# Fitting a nanobody to the helical face of an HPt domain

A surface that mixes hydrocarbon with charge poses a double problem: a binder has to cover the greasy side chains while leaving nearby charges either solvated or paired. This site, on an HPt domain-containing protein from Bacteroidia, was such a surface, with aromatic and aliphatic residues sharing helices with acidic and basic ones.

Target sequence: MEKENYPLDLGYLDDVAGGDIEFKKELVKIFLQQVPVFIENMKKFQVEKDLENLAKEAHTAKSSVLIFGMEETGANLKKIQLLAEENQTQQIPMLLEKSIRDMEEIILPLQHFMES

Starting nanobody sequence: EVQLVESGGGLVQPGGSLRLSCAASGFPFDDYLMSWVRQAPGKGLEWIGRILQLGITLYNPSLESLVTISRDNSKNTLYLQMNSLRAEDTATYYCARESPPEDGGRVEPDYWGQGTTVTVSS

Here is the predicted structure of the unmutated complex.
Amino acid sequence: MEKENYPLDLGYLDDVAGGDIEFKKELVKIFLQQVPVFIENMKKFQVEKDLENLAKEAHTAKSSVLIFGMEETGANLKKIQLLAEENQTQQIPMLLEKSIRDMEEIILPLQHFMES
Amino acid sequence: EVQLVESGGGLVQPGGSLRLSCAASGFPFDDYLMSWVRQAPGKGLEWIGRILQLGITLYNPSLESLVTISRDNSKNTLYLQMNSLRAEDTATYYCARESPPEDGGRVEPDYWGQGTTVTVSS
């Protein structure tokens, strides 16, 4: 997928916000600020072979992406967490690359949501 | 088995402060949204607020200045700090677990504690 066009499903986010559009936009704003940090930290911990912190960061990122309906990304981040906790690192680079791509691809759709 | 056990209730004077705790067990606490709800004697349920997994909170606007919800995921514990308490804050306070995102997209309580009673009186 070469376009940055993640299909938005904000149904769960709508429920979380309870009809409060300002709170929903606040959550989107926070997530947009978090995404670069999640990506930077997970890349850093992978390079450093800091599996404990990689697992913690993947778990944190999973919680955030699931609020925005990113179910496959959440499942991949959970796999990274579990593999890191078990010192089984062979699949982590591929899962991390896909998870990062997903998070990067949702940025523009969410920014457009914020402008509407 | 899912368990939510509230504690910290009791008698407090008007203007006082109180911190309630909710000890969670039987589920991966850090994966769930949590909420506090109260019920004054003879009244319906009143939602206090919701806290997301990472600590972001949404409050009932009428209570926002009086309460702070927090969580400690390492201790599987949810907290409710209440300040400047008034007689009208007398209620049973419940913690609740909200349904996860994987259950079809609705956020609603799926498990409740037994509650802890707060009485604000001279």
């Amino acid at each position: 997928m070469e376009k940055e066009n993640y299909p938005l499903d904000l149904g769960y986010l709508d429920d979380v916000a309870g009809g409060d559009i300002e709170f929903k936009k606040e959550l989107v704003k926070i997530f947009l600020q978090q995404v670069p940090v999640f990506i930077e930290n997970m890349k850093k911990f992978q390079v450093e072979k800091d599996l404990e912190n990689l697992a913690k960061e993947a778990h944190t990122a999973k919680s955030s992406v699931l609020i925005f309906g990113m179910e496959e990304t959440g499942a991949n981040l959970k796999k990274i967490q579990l593999l890191a906790e078990e010192n089984q690192t062979q699949q982590i680079p591929m899962l991390l690359e896909k998870s990062i791509r997903d998070m990067e691809e949702i940025i523009l759709p969410l920014q457009h949501f914020m402008e509407s | 088995e899912v368990q939510l056990v509230e504690s910290g209730g009791g008698l407090v004077q008007p203007g006082g402060s109180l911190r309630l705790s909710c000890a969670a067990s039987g589920f991966p606490f850090d994966d769930y949204l949590m909420s506090w709800v109260r019920q004054a004697p003879g009244k319906g349920l009143e939602w206090i607020g919701r806290i997301l997994q990472l600590g972001i909170t949404l409050y009932n606007p009428s209570l926002e200045s009086l309460v702070t919800i927090s969580r400690d995921n390492s201790k599987n514990t949810l907290y409710l700090q209440m300040n400047s308490l008034r007689a009208e804050d007398t209620a049973t306070y419940y913690c609740a677990r909200e349904s996860p995102p994987e259950d079809g997209g609705r956020v609603e309580p799926d498990y409740w504690g037994q509650g802890t009673t707060v009485t604000v009186s001279s």

Nothing was measured in a laboratory, and every structure and outcome here was a computed prediction. Residues are numbered sequentially along each chain, without an antibody numbering scheme. Each variant carried a mutation in one of the nanobody's binding loops (CDR1, CDR2 or CDR3) and was compared with the baseline, meaning the best design up to that point.

## 1. D31L

The binder's Asp31, in CDR1, formed a salt bridge with target Lys62. Changing it to leucine was predicted to destabilize the complex severely. The variant could not be placed reliably on the target. Leucine is close to aspartate in size but uncharged, so it probably left the lysine facing hydrocarbon in place of a partner.

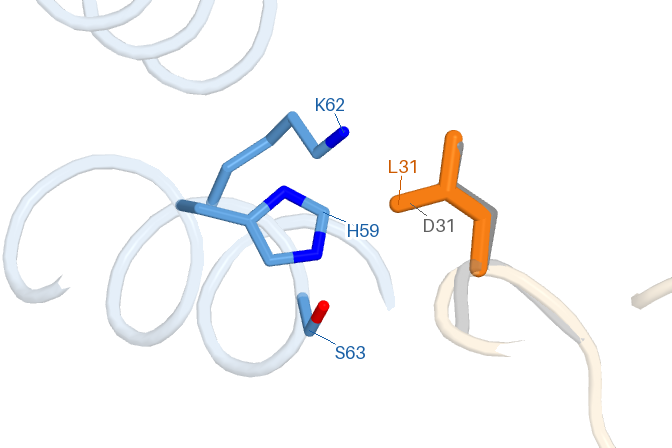
D31L laid onto the earlier design's pose, with the old side chain gray, the new one orange and target His59, Lys62 and Ser63 blue. Throughout, dashed lines are the polar contacts of just the one model drawn; the description keeps to bonds found in a majority of the models.

## 2. L54Y

In CDR2, the binder's Leu54 rested against target Thr60. A tyrosine there disfavored binding in the prediction. It lay against target Thr60 and Ser64 and hydrogen-bonded to their backbones, so the contacts alone did not explain the loss. Accommodating the larger ring may have cost more than those bonds returned.

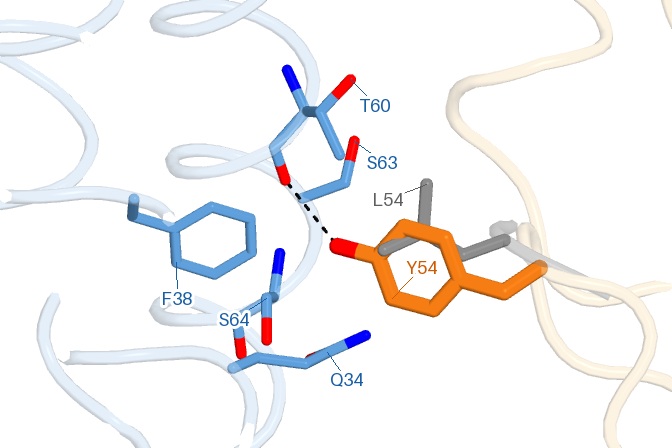
L54Y with target Gln34, Phe38, Thr60, Ser63 and Ser64.

## 3. D31S

This mutation replaced binder Asp31, the partner of target Lys62, with a small polar residue. It appeared unfavorable to modelled binding. Ser31 only grazed target His59 and Lys62. Serine and leucine both removed the charge and both lost ground, suggesting that the salt bridge mattered, while serine's polarity may have softened the penalty.

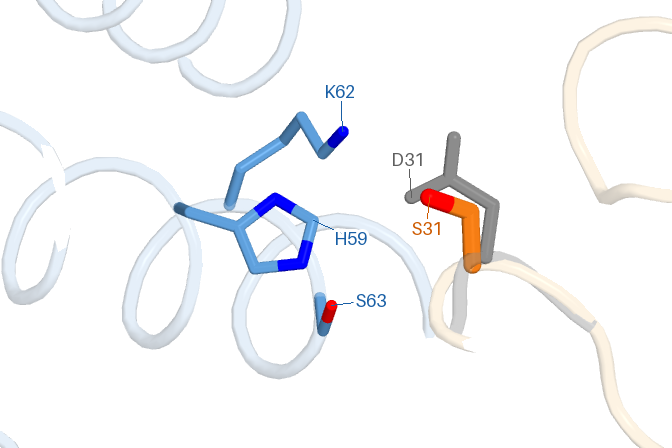
D31S with target His59, Lys62 and Ser63.

## 4. Q53W

The binder's Gln53, in CDR2, made glancing contact with target Ser63 and Ile67. According to the model, tryptophan probably did not alter affinity, and it was not kept. The ring settled against target Ser64 and Ile67. Elsewhere, binder Asp31 gained a hydrogen bond to target His59, and binder Arg106 a salt bridge to target Asp15. Added contacts were no guarantee of a better design.

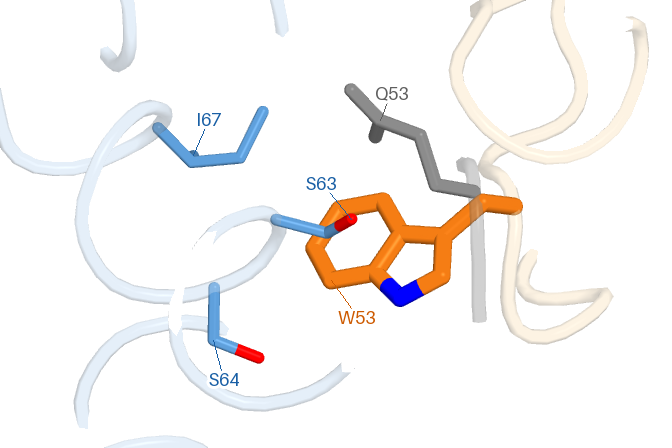
Q53W with target Ser63, Ser64 and Ile67.

## 5. T57D

Binder Thr57, also in CDR2, just brushed target Phe23. The computed effect of aspartate was a less stable complex. No dependable binding arrangement emerged. One possible reason was the cost of drawing a carboxylate away from water at the edge of a hydrophobic patch.

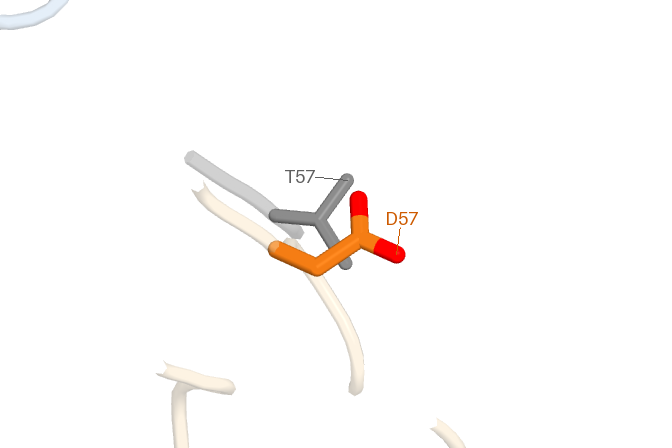
T57D, with no target residue close enough to be drawn.

## 6. V107A

In CDR3, binder Val107 sat against target Tyr12, Asp15 and Val16, with its backbone hydrogen-bonded to that aspartate. Trimming it to alanine was predicted to favor binding, and this variant became the baseline.

Ala107 kept all of those contacts. Binder Arg50 gained packing against target Val16 and a hydrogen bond to the backbone of target Asp15, while binder Asp31 gained one to target His59. The smaller side chain may have let the neighboring loops seat more closely.

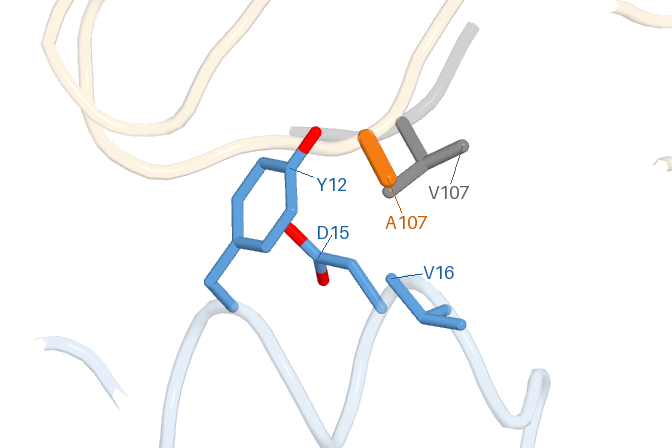
V107A with target Tyr12, Asp15 and Val16.

## 7. R106S

In the new baseline, the binder's CDR3 residue Arg106 lay against target Asp15 and formed a salt bridge with it. Serine seemed unfavorable to predicted binding. It still touched the aspartate, and binder Asp30 gained a hydrogen bond to target His59, but the charge pair was gone. That loss was the likeliest cause.

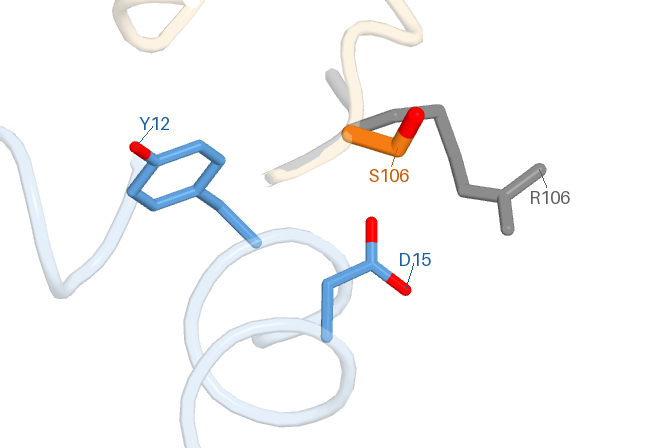
R106S with target Tyr12 and Asp15.

## 8. L52W

The binder's Leu52, in CDR2, nestled against target Val16 and Leu27. Per the model, tryptophan probably lowered affinity sharply. The prediction settled on no trustworthy pose. Both residues are hydrophobic, so the likely trouble was shape: a broad, rigid indole in a space suited to leucine.

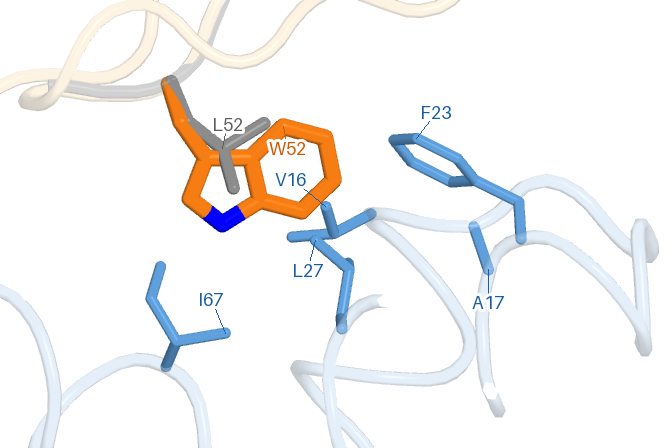
L52W laid onto the earlier design's pose, with target Val16, Ala17, Phe23, Leu27 and Ile67.

## 9. A107P

Binder Ala107 touched target Tyr12, Asp15 and Val16 and made a backbone hydrogen bond to the aspartate. Proline was computed to destabilize the complex. The packing at this position survived, but the hydrogen bond disappeared, as expected for a residue with no backbone NH. Binder Arg50 also lost the contacts it had gained with alanine. Like valine, proline may have been too bulky for close seating.

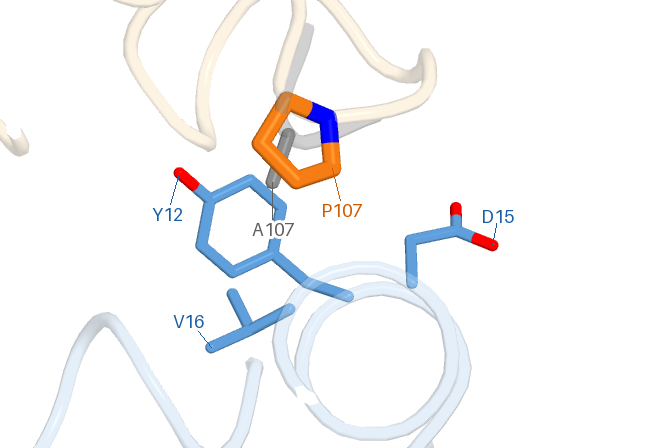
A107P with target Tyr12, Asp15 and Val16.

## 10. L33W

In the baseline, the binder's CDR1 residue Leu33 leaned on target Val16. Tryptophan at this position strongly disfavored modelled binding. The variant's placement was too uncertain for its contacts to be read, though crowding by the much larger side chain was a plausible cause.

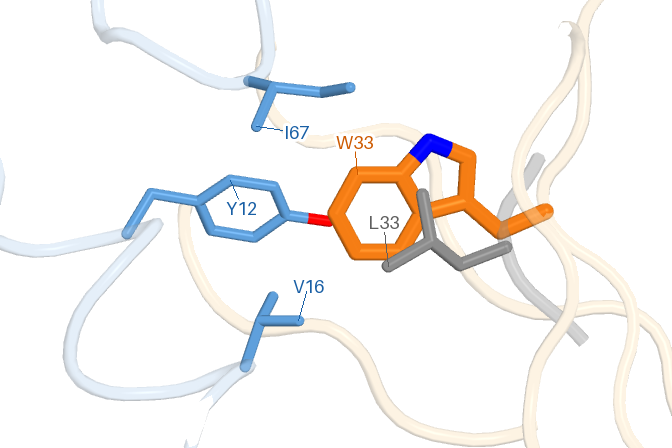
L33W with target Tyr12, Val16 and Ile67.

## 11. P100G

Binder Pro100, in CDR3, scarcely reached target Tyr12. Glycine appeared inconsequential for predicted binding, and the baseline stood. Gly100 was similarly peripheral, although binder Arg106 lost its packing against target Asp15. Neither the proline's ring nor its rigidity seemed to contribute much.

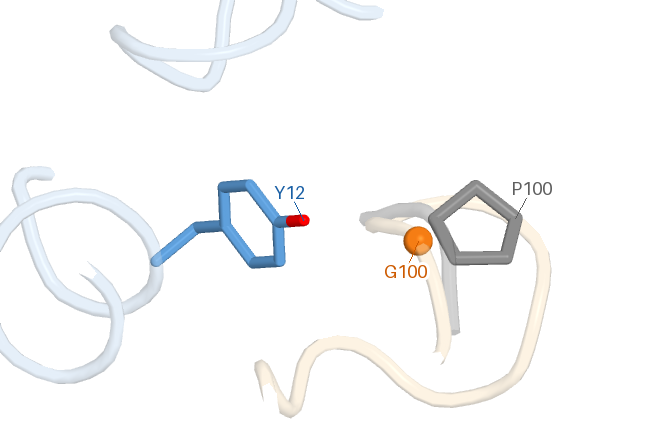
P100G with target Tyr12.

## 12. L33A

This mutation shortened binder Leu33, the neighbor of target Val16, to alanine. The model indicated a probable large drop in affinity. Again there was no reliable pose. With both a larger and a smaller residue faring badly, the position appeared to need a close match in volume, and alanine probably left a gap.

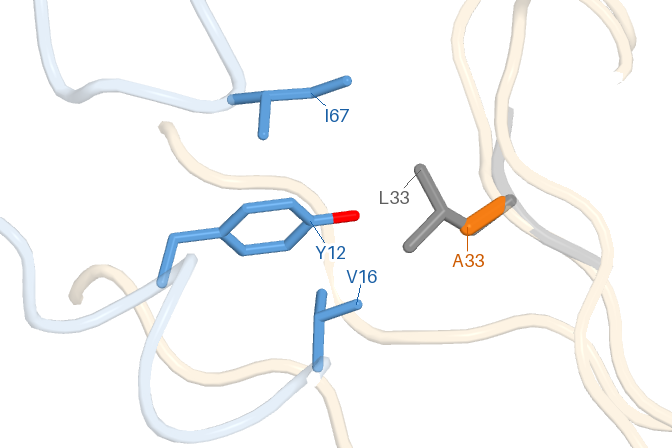
L33A with target Tyr12, Val16 and Ile67.

## 13. P101L

The binder's Pro101, in CDR3, contacted target Tyr12 and Leu66. Leucine was predicted to stabilize the complex, and it joined V107A in the baseline.

Leu101 kept both contacts and also reached target Gly69 and Glu71. Meanwhile, binder Arg50 and Ala107 lost their hydrogen bonds to target Asp15, so those bonds were apparently dispensable in this setting. The gain could have come from leucine's longer reach or from freeing the backbone of proline's constraint.

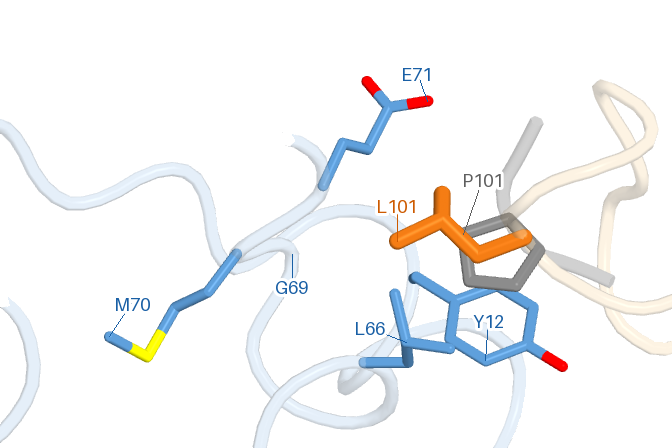
P101L with target Tyr12, Leu66, Gly69, Met70 and Glu71.

## 14. L101I

Binder Leu101, now spanning target Tyr12, Leu66, Gly69 and Glu71, was exchanged for its isomer. Isoleucine had a neutral influence on computed binding, and leucine stayed. Ile101 no longer reached target Gly69, and binder Ala107 lost its packing against target Tyr12. The exact branching of the side chain seemed unimportant.

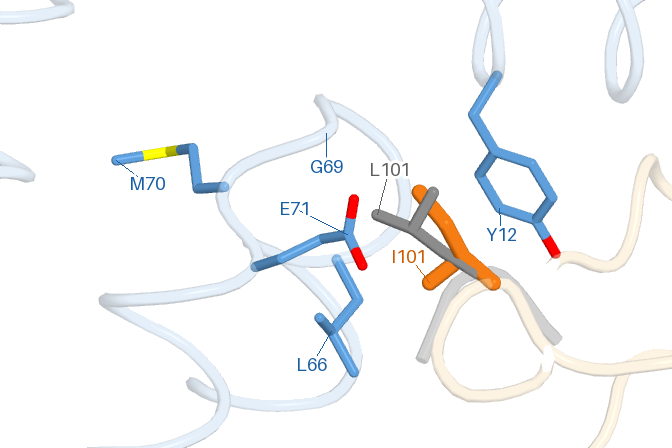
L101I with target Tyr12, Leu66, Gly69, Met70 and Glu71.

## 15. L101G

Glycine removed the whole side chain with which binder Leu101 covered that same patch. The mutation seemed to make little difference to predicted binding and was not carried forward.

The Gly101 backbone hydrogen-bonded to target Tyr12, binder Glu102 came against target Leu66, and the backbone of binder Asp103 bonded to target Glu71. The loop had apparently found another way to engage the patch. Since leucine, isoleucine and glycine performed alike, relief from proline was a better explanation for the earlier gain than hydrophobic bulk alone.

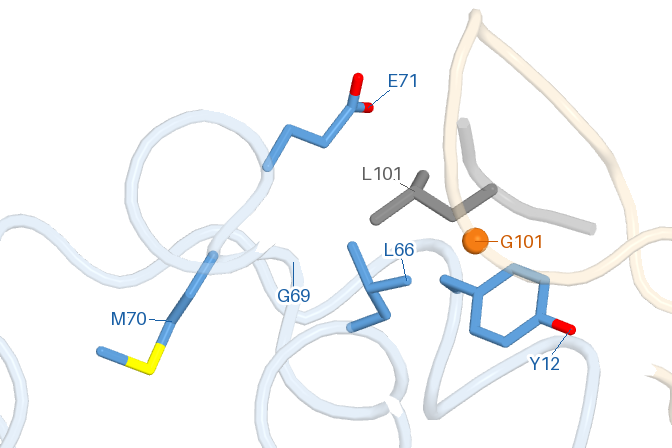
L101G with target Tyr12, Leu66, Gly69, Met70 and Glu71.

## 16. G105F

Binder Gly105, in CDR3, had only marginal contact with target Tyr12. By the model's estimate, phenylalanine probably lowered affinity. The ring merely skimmed target Tyr12 and Asp15. Binder Arg50 and Ala107 regained their hydrogen bonds to target Asp15, while binder Asp30 lost its packing against target His59. These mixed changes offered no clear explanation.

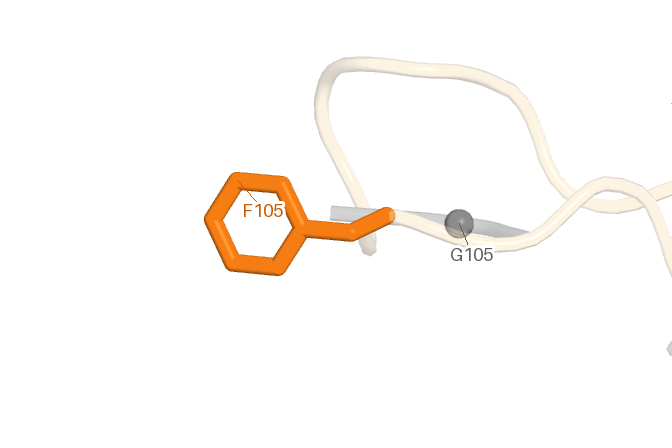
G105F with the old binder laid onto the new pose and no target residue close enough to be drawn.

## 17. L58H

The binder's Leu58, in CDR2, lay against target Ala17, Asp20 and Phe23. Histidine gave a more stable complex in the prediction and entered the baseline alongside V107A and P101L. His58 preserved the packing and added a hydrogen bond to Asp20, in a loop of the target. Its ring probably suited this boundary because it could both cover nonpolar surface and offer the carboxylate a partner.

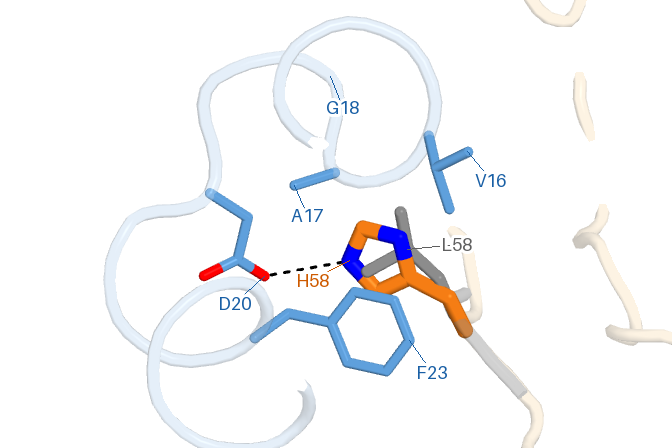
L58H with target Val16, Ala17, Gly18, Asp20 and Phe23.

## 18. G105V

Binder Gly105, still at the fringe of target Tyr12, was changed to valine. The mutation was predicted to disfavor binding, and glycine stayed. Val105 hardly touched the tyrosine, and the decline came despite new hydrogen bonds from binder Asp30 to target His59 and from the binder's Ala107 backbone to target Asp15. Both valine and phenylalanine may have hindered a loop shape that glycine adopts easily.

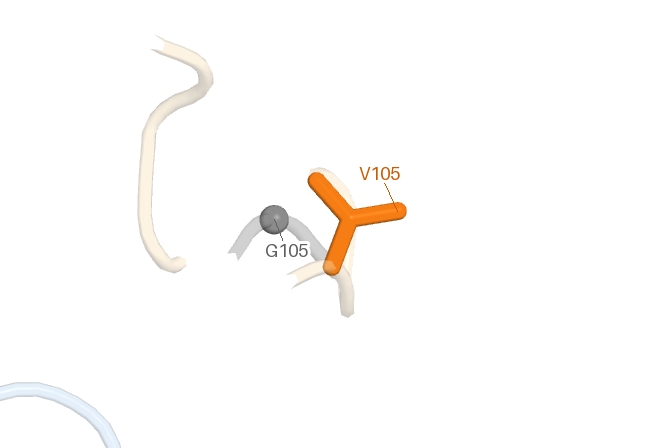
G105V, with no target residue near enough to be drawn.

## What this target wants from a binder

The best design combined L58H, P101L and V107A. It ranked far above the start in predicted binding, and its interface was modelled with confidence.

Final nanobody sequence: EVQLVESGGGLVQPGGSLRLSCAASGFPFDDYLMSWVRQAPGKGLEWIGRILQLGITHYNPSLESLVTISRDNSKNTLYLQMNSLRAEDTATYYCARESPLEDGGRAEPDYWGQGTTVTVSS

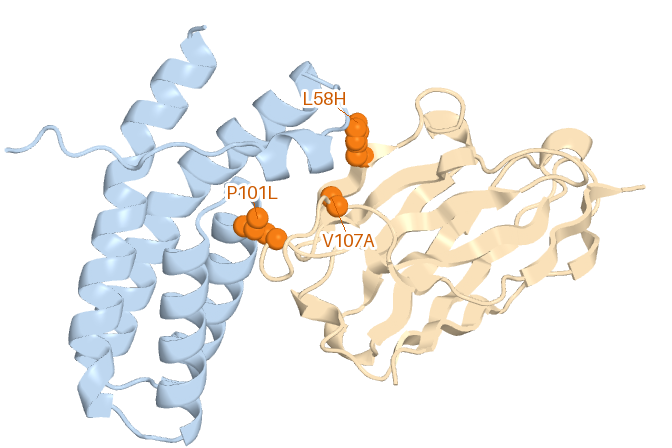
The whole final complex, with the target pale blue, the binder pale orange and the side chains that differ from the start shown as orange spheres.

The predictions favored a hydrophobic center of medium-sized aliphatic side chains, with binder Leu33 on target Val16 and binder Leu52 on target Val16, Leu27 and Ile67. Binder Leu54 covered target Thr60 and Ser63. Binder Ile56 lay on target Phe23, Leu27 and Ile30, although it was never varied.

Around that center, they favored matched polar partners: binder Asp31 for target Lys62, binder Arg106 for target Asp15, and binder His58 for target Asp20. In the binder's CDR3 they preferred a small alanine at 107 and glycine at 105, while leucine, isoleucine and glycine served comparably in place of proline at 101.

On the same computed evidence, the binder changes to avoid were removing either salt bridge, making Leu33 much larger or smaller, and placing large aromatics at 52 or 54, aspartate at 57, bulk at 105 or proline at 107. Throughout, the fit of size and charge was a better guide to predicted binding than the addition of contacts.